# Editing a minibinder against acylphosphatase

The target is acylphosphatase from Bifurcata.

Target sequence: MAEGDGLVSVDYEVFGKVQGVFFRKHTQAQGKKLGVVGWVQNTDYGSVRGQIQGPTAKVRQLQEWLKKTGSPKSEIDRAEFRNEKKIARLEHSDFCIVK

Starting binder sequence: MRDFEILERVGRRYGDDLEREFRRVDRDAERLIRRARRNPRAYQREATRINLRLIDVYNRLERRIKRAGARRDARRSRRAFQRAGNKIKDFFGL

Predicted structure:
Amino acid sequence: MAEGDGLVSVDYEVFGKVQGVFFRKHTQAQGKKLGVVGWVQNTDYGSVRGQIQGPTAKVRQLQEWLKKTGSPKSEIDRAEFRNEKKIARLEHSDFCIVK
Amino acid sequence: MRDFEILERVGRRYGDDLEREFRRVDRDAERLIRRARRNPRAYQREATRINLRLIDVYNRLERRIKRAGARRDARRSRRAFQRAGNKIKDFFGL
């Protein structure tokens, strides 16, 4: 299913040292580089959450980056993914930082 | 800023050097905010440098807290660090 040709939507939340370390900026840059759309936001709990939409293979690549890499100064404890579904069309036009 | 007061107080418990460095970051951030109030975008590079300094000082504090096993200090300092960094970045549009 790395050859998945359809679009998927998935919600995510990343826990660890992920706020104050430019995580949102780097997530946006990575999403744009991969050609996926969605958004990223700091929560009141110290985590970062958002949504990713795009071709399945590209969404999986961003998911791996969120699990294993993150921004240079971050330390990722875990990433959670929810509400994955196939979609007929993208619901966002860019990858945005939500304040 | 209140979050810097927390970082300075916790920092003092783990070294005078950490307290001094947090005070310096706080002062530099305050001065930059005053200079930039009319055009924050023009000062994003300097704000990034200040934020990177904050991260570095916080990482040194975090290591000392972990060695001491002081979980309450770990939680308080992380929360304050995240808020201080976010406030600076929000002001400068980072």
């Amino acid at each position: 299913m790395a050859e998945g040709d359809g679009l998927v939507s998935v919600d995510y939340e990343v826990f660890g040292k992920v706020q104050g370390v430019f995580f949102r900026k780097h997530t946006q840059a990575q999403g744009k580089k991969l050609g996926v759309v969605g958004w990223v936001q700091n929560t009141d709990y110290g985590s970062v959450r958002g949504q990713i939409q795009g071709p399945t293979a590209k969404v999986r690549q961003l998911q791996e980056w969120l699990k294993k890499t993150g921004s240079p100064k971050s330390e990722i404890d875990r990433a959670e993914f929810r509400n994955e579904k196939k979609i007929a069309r993208l619901e966002h036009s860019d990858f945005c930082i939500v304040k | 800023m209140r979050d810097f007061e927390i970082l300075e107080r916790v920092g003092r418990r783990y070294g005078d050097d950490l307290e001094r460095e947090f005070r310096r970051v706080d002062r530099d951030a305050e001065r930059l905010i005053r200079r930039a109030r009319r055009n924050p975008r023009a000062y994003q590079r300097e704000a990034t440098r200040i934020n990177l300094r904050l991260i570095d000082v916080y990482n040194r504090l975090e290591r000392r807290i972990k060695r001491a096993g002081a979980r309450r200090d770990a939680r308080r300092s992380r929360r304050a660090f995240q808020r201080a960094g976010n406030k600076i970045k929000d002001f400068f549009g980072l």

All structures, and all gains, losses and ties described here, are computed estimates rather than measurements.

## The binder's helix 3

The first mutant is L52A+I55E. In the starting binder, Leu52 rests against the target's Phe22, and Ile55 touches the target's Val21, Phe22 and Lys73. The pair is predicted to impair binding, so the starting design remains the incumbent, the best design so far. The mutant cannot be placed reliably on the target. Shrinking one hydrophobic side chain and charging another probably leaves Val21 and Phe22 poorly covered, though the effects cannot be separated.

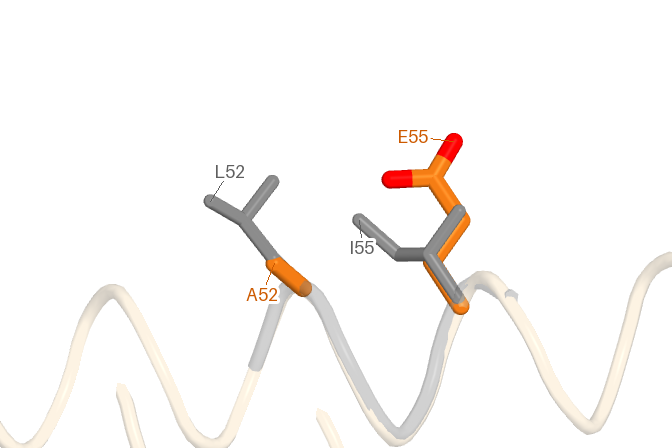
L52A+I55E, with the old binder laid onto the new pose, shows old side chains in gray and new ones in orange, while target residues, blue in other close-ups, are not drawn. These views use one predicted model apiece and draw its polar contacts as dashes; the description keeps to bonds found in a majority of the models.

V10I+N59D alters the binder's Val10, which lies in helix 1 without steady target contact, and Asn59, which hydrogen-bonds from helix 3 to the target's Lys17. This mutant scores above the incumbent, and both edits carry forward. Asp59 forms a salt bridge with Lys17, Ile10 still has no lasting contact, and the binder's Asp56 loses its salt bridge to the target's Lys73. A carboxylate is a natural partner for lysine, but this comparison cannot assign the gain to either edit.

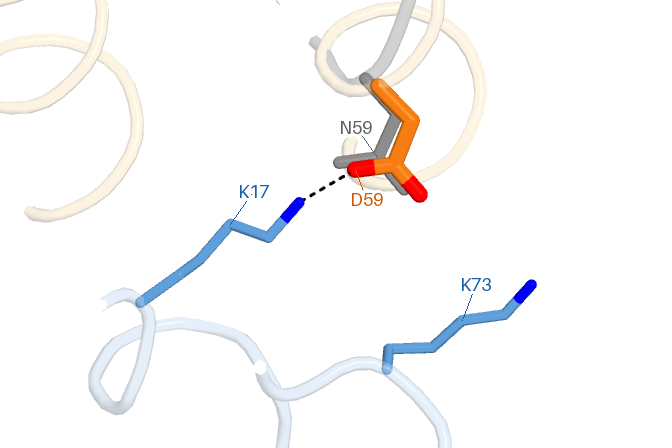
N59D is shown with the target's Lys17 and Lys73.

## The target's loop at Gly20, Val21 and Phe22

F81L replaces a ring in the binder's helix 4 that lies against the target's Gly20 and Val21. The mutant scores far below the incumbent and is dropped. No dependable bound arrangement emerges. Glycine leaves the backbone accessible, and a broad, flat phenylalanine may cover that surface in a way the smaller, branched leucine cannot.

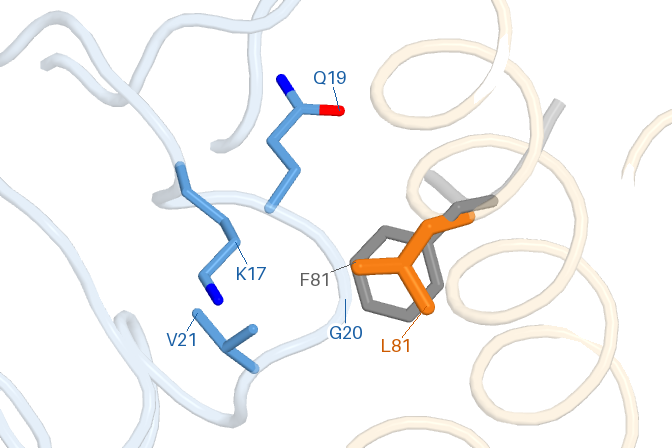
F81L appears with the target's Lys17, Gln19, Gly20 and Val21.

In helix 3, N51L changes the binder's Asn51, which leans on the target's Phe22. The edit is predicted to be damaging, and the incumbent stays. Leucine might seem a good neighbour for an aromatic ring, but the modelled complex is too uncertain to explain why it fares poorly here.

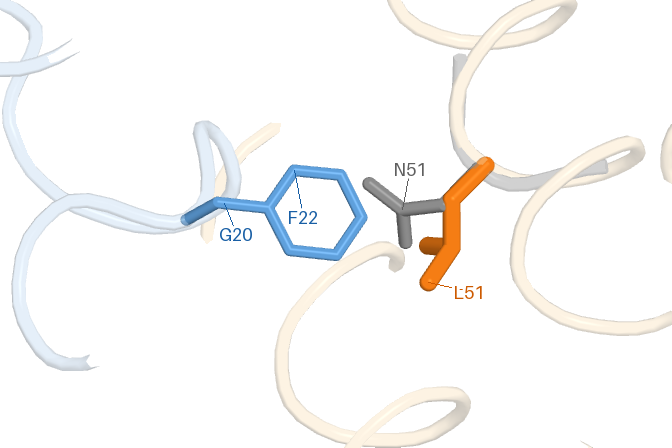
N51L is shown beside the target's Gly20 and Phe22.

K89R exchanges one positive side chain for another in helix 4, where the binder's Lys89 touches the target's Gly20 and Phe22. It scores below the incumbent and is set aside. The new contacts cannot be read with confidence. Arginine's bulkier, still positive tip may be a poor match for this loop.

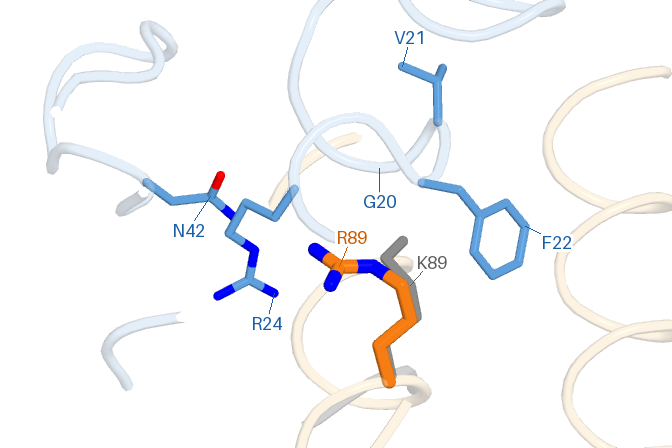
K89R appears with the target's Gly20, Val21, Phe22, Arg24 and Asn42.

## Around the target's Lys17

E62R+Q82S edits helices 3 and 4. The binder's Glu62 forms a salt bridge with the target's Lys17 while lying near the target's similarly charged Glu75, and the binder's Gln82 rests on the target's Gln19. The combination is predicted to impair binding severely and is not kept. It yields no trustworthy placement. Arginine could in principle pair with Glu75, but it would also repel Lys17, and shortening Gln82 may add to the cost.

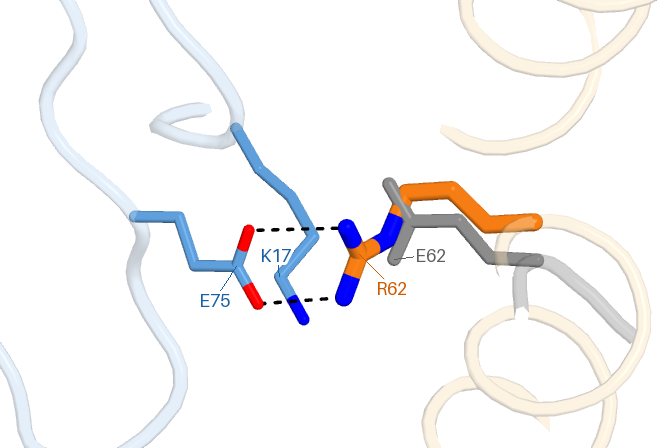
E62R is shown with the target's Lys17 and Glu75.

E62K alone reverses the charge of the same binder glutamate, the partner of the target's Lys17. The mutant scores below the incumbent, so Glu62 stays. Its position on the target is again unresolved. Both positive replacements suggest that attraction to Lys17 is worth more than relief from the target's Glu75.

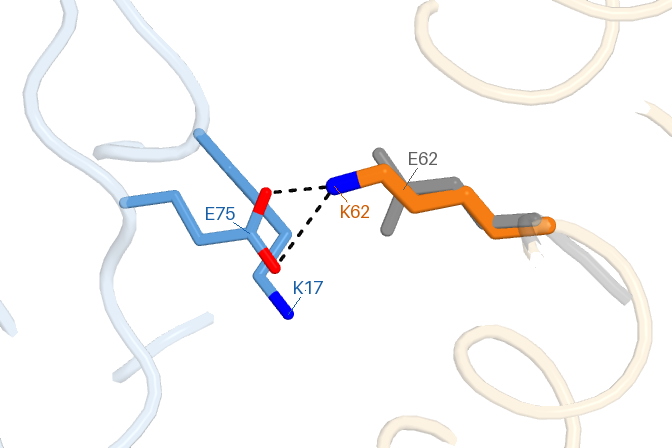
E62K is shown with the target's Lys17 and Glu75.

R78Y puts an aromatic ring in helix 4, where the binder's Arg78 lies against the target's Lys17. It is predicted to be strongly damaging, and the incumbent holds. Removing a positive charge beside a lysine looks attractive, and without a reliable complex the contacts do not explain the loss. Arginine's long, flexible shape may matter here.

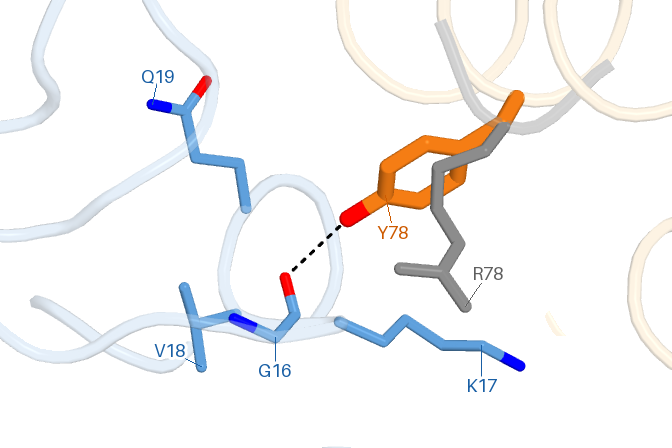
R78Y appears with the target's Gly16, Lys17, Val18 and Gln19.

L52F+R78G enlarges the binder's Leu52, which touches the target's Phe22, and removes the Arg78 side chain that meets the target's Lys17. This mutant scores far below the incumbent and is discarded. No binding geometry is convincing. Glycine gives up side-chain packing and tends to destabilize helices, while phenylalanine might crowd Phe22; either or both could be responsible.

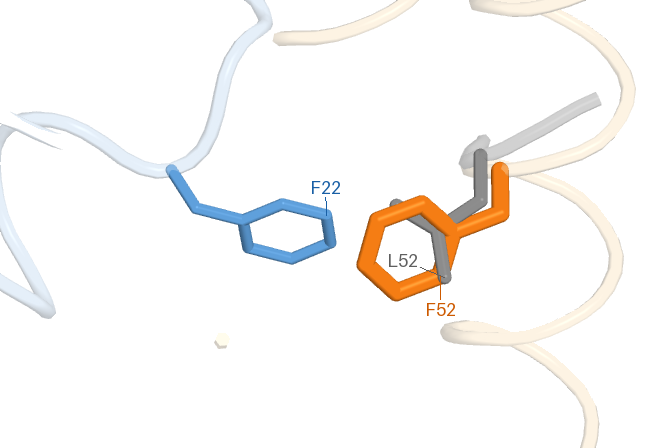
L52F is shown with the target's Phe22.

## The binder's helix 4 and the target's loop backbone

K89E reverses the charge of the binder's Lys89, which lies against the target's Gly20 and Phe22. The edit is predicted to improve binding greatly, and this mutant becomes the incumbent. Glu89 keeps that packing, accepts hydrogen bonds from the target's backbone at Val21 and Phe22, and forms a salt bridge with the target's Arg24. Meanwhile the binder's Tyr58 eases away from the target's Lys17. Backbone NH groups beside an arginine make a natural site for an anion, which probably explains why glutamate outperforms both lysine and arginine.

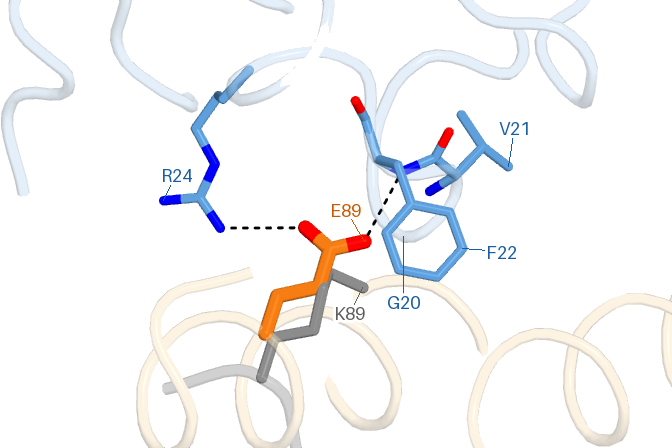
K89E appears with the target's Gly20, Val21, Phe22 and Arg24.

Y58V+N86S shortens the binder's Tyr58, now only grazing the target's Lys17 from helix 3, and Asn86, which hydrogen-bonds from helix 4 to the target's Gln19, Asn42 and Gly20 backbone. The pair is predicted to be tolerated, scoring about level with the incumbent, and is not adopted. Val58 also just brushes Lys17, and Ser86 retains only the bond to Asn42. Elsewhere, the binder's Phe81 settles against Gly20, its Gly93 backbone bonds to the target's Lys25, and its Glu62 is no longer close to the target's Glu75. These shifts may offset the lost bonds.

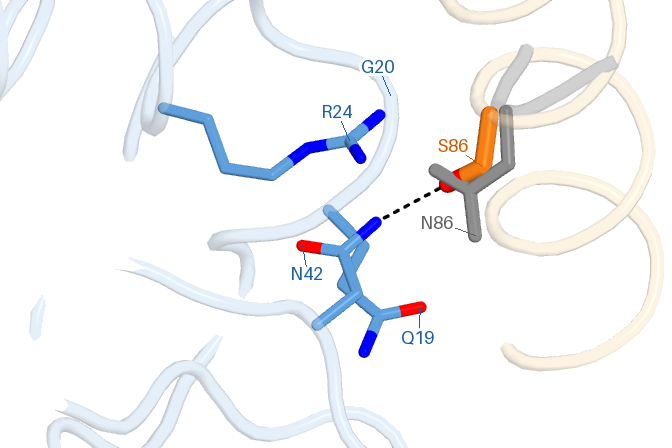
N86S is shown with the target's Gln19, Gly20, Arg24 and Asn42.

## Near the target's Phe22, Lys25 and Asp44

N51L+G93D revisits the binder's Asn51, against the target's Phe22, and changes Gly93, a residue in the binder's terminal loop with only a faint contact to the target's Lys25. Together the edits are predicted to be advantageous, and both enter the incumbent. Leu51 rests on Phe22, and Asp93 hydrogen-bonds to Lys25 through its backbone. The binder's Tyr58 returns to the target's Lys17, and the backbone of the binder's Asp90 bonds to the target's Lys99. The binder's Glu89 trades its bond to the target's Val21 backbone for one to Gly20 and stops packing against Phe22.

Since N51L alone scores below an earlier incumbent, the gain may come from Asp93, or leucine may fit better once Glu89 is present. No mutant separates these possibilities.

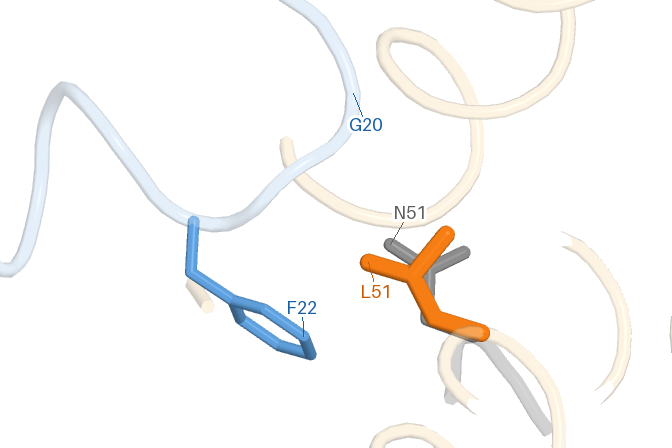
N51L appears with the target's Gly20 and Phe22.

L51F+R79E enlarges the binder's Leu51, next to the target's Phe22, and reverses the charge of Arg79 in helix 4, which hydrogen-bonds to the backbone of the target's Asp44. The mutant scores below the incumbent and goes no further. Phe51 touches the target's Gly20 as well as Phe22, but Glu79 finds no steady partner. The binder also loses Ile55's packing on the target's Val21, Tyr58's on Lys17, and Glu89's bond to the Gly20 backbone. The larger ring may displace its neighbours, and glutamate cannot donate the hydrogen bond that arginine supplies, so either edit could contribute.

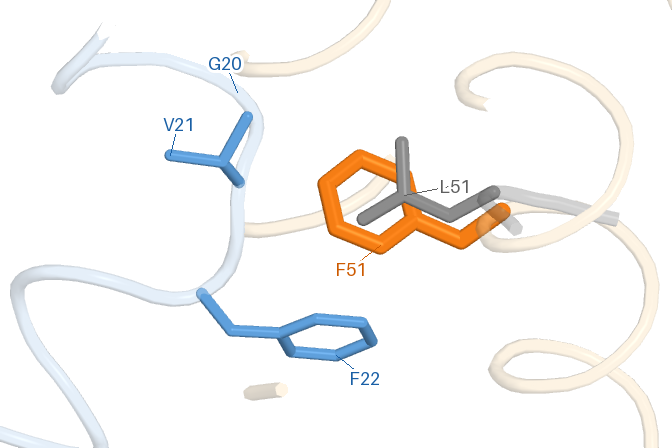
L51F is shown with the target's Gly20, Val21 and Phe22.

## Outlying positions and polar contacts

Y43P+R76E changes the binder's Tyr43 in helix 3 and Arg76 in helix 4, neither in lasting contact with the target. Predicted binding is essentially unchanged, and the incumbent is retained. The new residues likewise have no steady target partner. That may be why such drastic edits are tolerated, although proline often disrupts a helix.

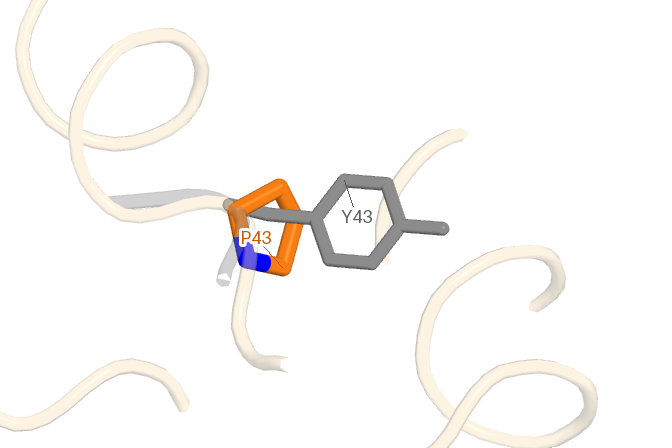
Y43P is shown on the binder, with no target residues drawn.

N86L substitutes a hydrophobic side chain of similar size for the binder's Asn86, which bonds to the target's Gln19, Asn42 and Gly20 backbone. It is predicted to impair binding, so Asn86 remains. Leu86 lies against Asn42 but makes none of those hydrogen bonds. As the tolerated serine mutant keeps the bond to Asn42, this position seems to prefer a polar group.

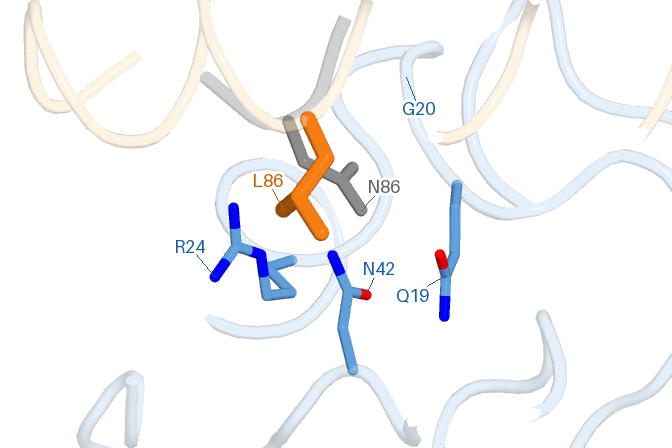
N86L appears with the target's Gln19, Gly20, Arg24 and Asn42.

R78A+E89W alters the binder's Arg78, which touches the target's Lys17 despite their like charges, and Glu89, which engages the target's Arg24 and the backbone of Gly20 and Phe22. The mutant scores far below the incumbent and is rejected. Its placement is too doubtful to assign contacts. Bulky, neutral tryptophan cannot reproduce the carboxylate's interactions, a likely cost, though the other mutants lacking Arg78 also fall steeply.

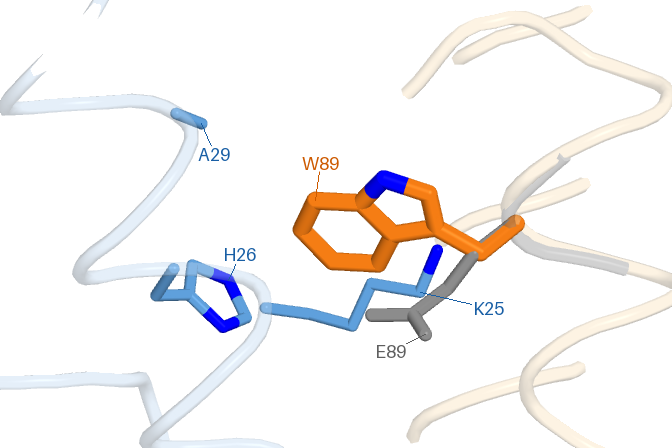
E89W is shown with the old binder laid onto the new pose, alongside the target's Lys25, His26 and Ala29.

R2P+D59N changes the binder's Arg2, in helix 1 without steady target contact, and reverts Asp59, which forms a salt bridge with the target's Lys17. It scores about level with the incumbent, which stays. Pro2 makes no lasting contact, and Asn59 hydrogen-bonds to Lys17. A neutral acceptor therefore seems adequate in this background, which cautions against crediting the V10I+N59D gain to charge alone.

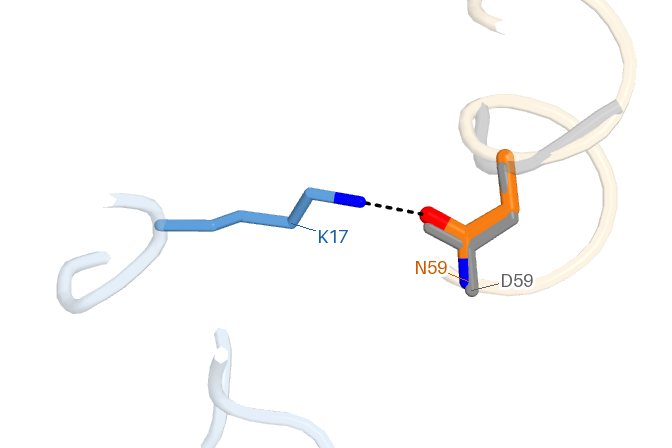
D59N is shown with the target's Lys17.

## The whole interface

The best design overall carries V10I+N51L+N59D+K89E+G93D. It scores far above the start, and its interface is predicted with confidence.

Final binder sequence: MRDFEILERIGRRYGDDLEREFRRVDRDAERLIRRARRNPRAYQREATRILLRLIDVYDRLERRIKRAGARRDARRSRRAFQRAGNKIEDFFDL

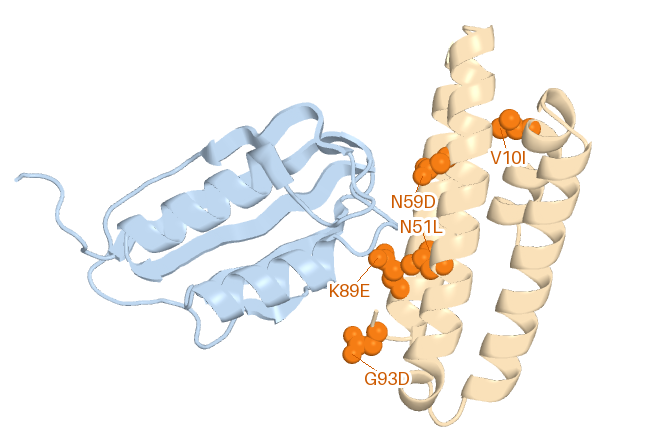
The final complex shows the target in pale blue and the binder in pale orange, with side chains that differ from the start as orange spheres.

The predictions favor a binder that meets the target's loop from Gln19 to Phe22 with both polar and hydrophobic groups. The clearest preference is for glutamate at binder position 89, joining the loop backbone to the target's Arg24. Binder position 86 suits a hydrogen-bonding side chain that reaches the target's Asn42, and position 81 suits phenylalanine against the target's Val21. The binder's aliphatic Leu51, Leu52 and Ile55 surround the target's Phe22, although Leu51 is supported only alongside Glu89 and Asp93.

Beside the target's Lys17, the predictions favor glutamate at binder position 62, aspartate or asparagine at 59, and arginine at 78. They argue against positive charge at 62 or 89, leucine at 81 or 86, and replacing Arg78. With less certainty, because the edits come in pairs, they also discourage tryptophan at 89, phenylalanine at 51 or 52, alanine at 52, and glutamate at 55 or 79.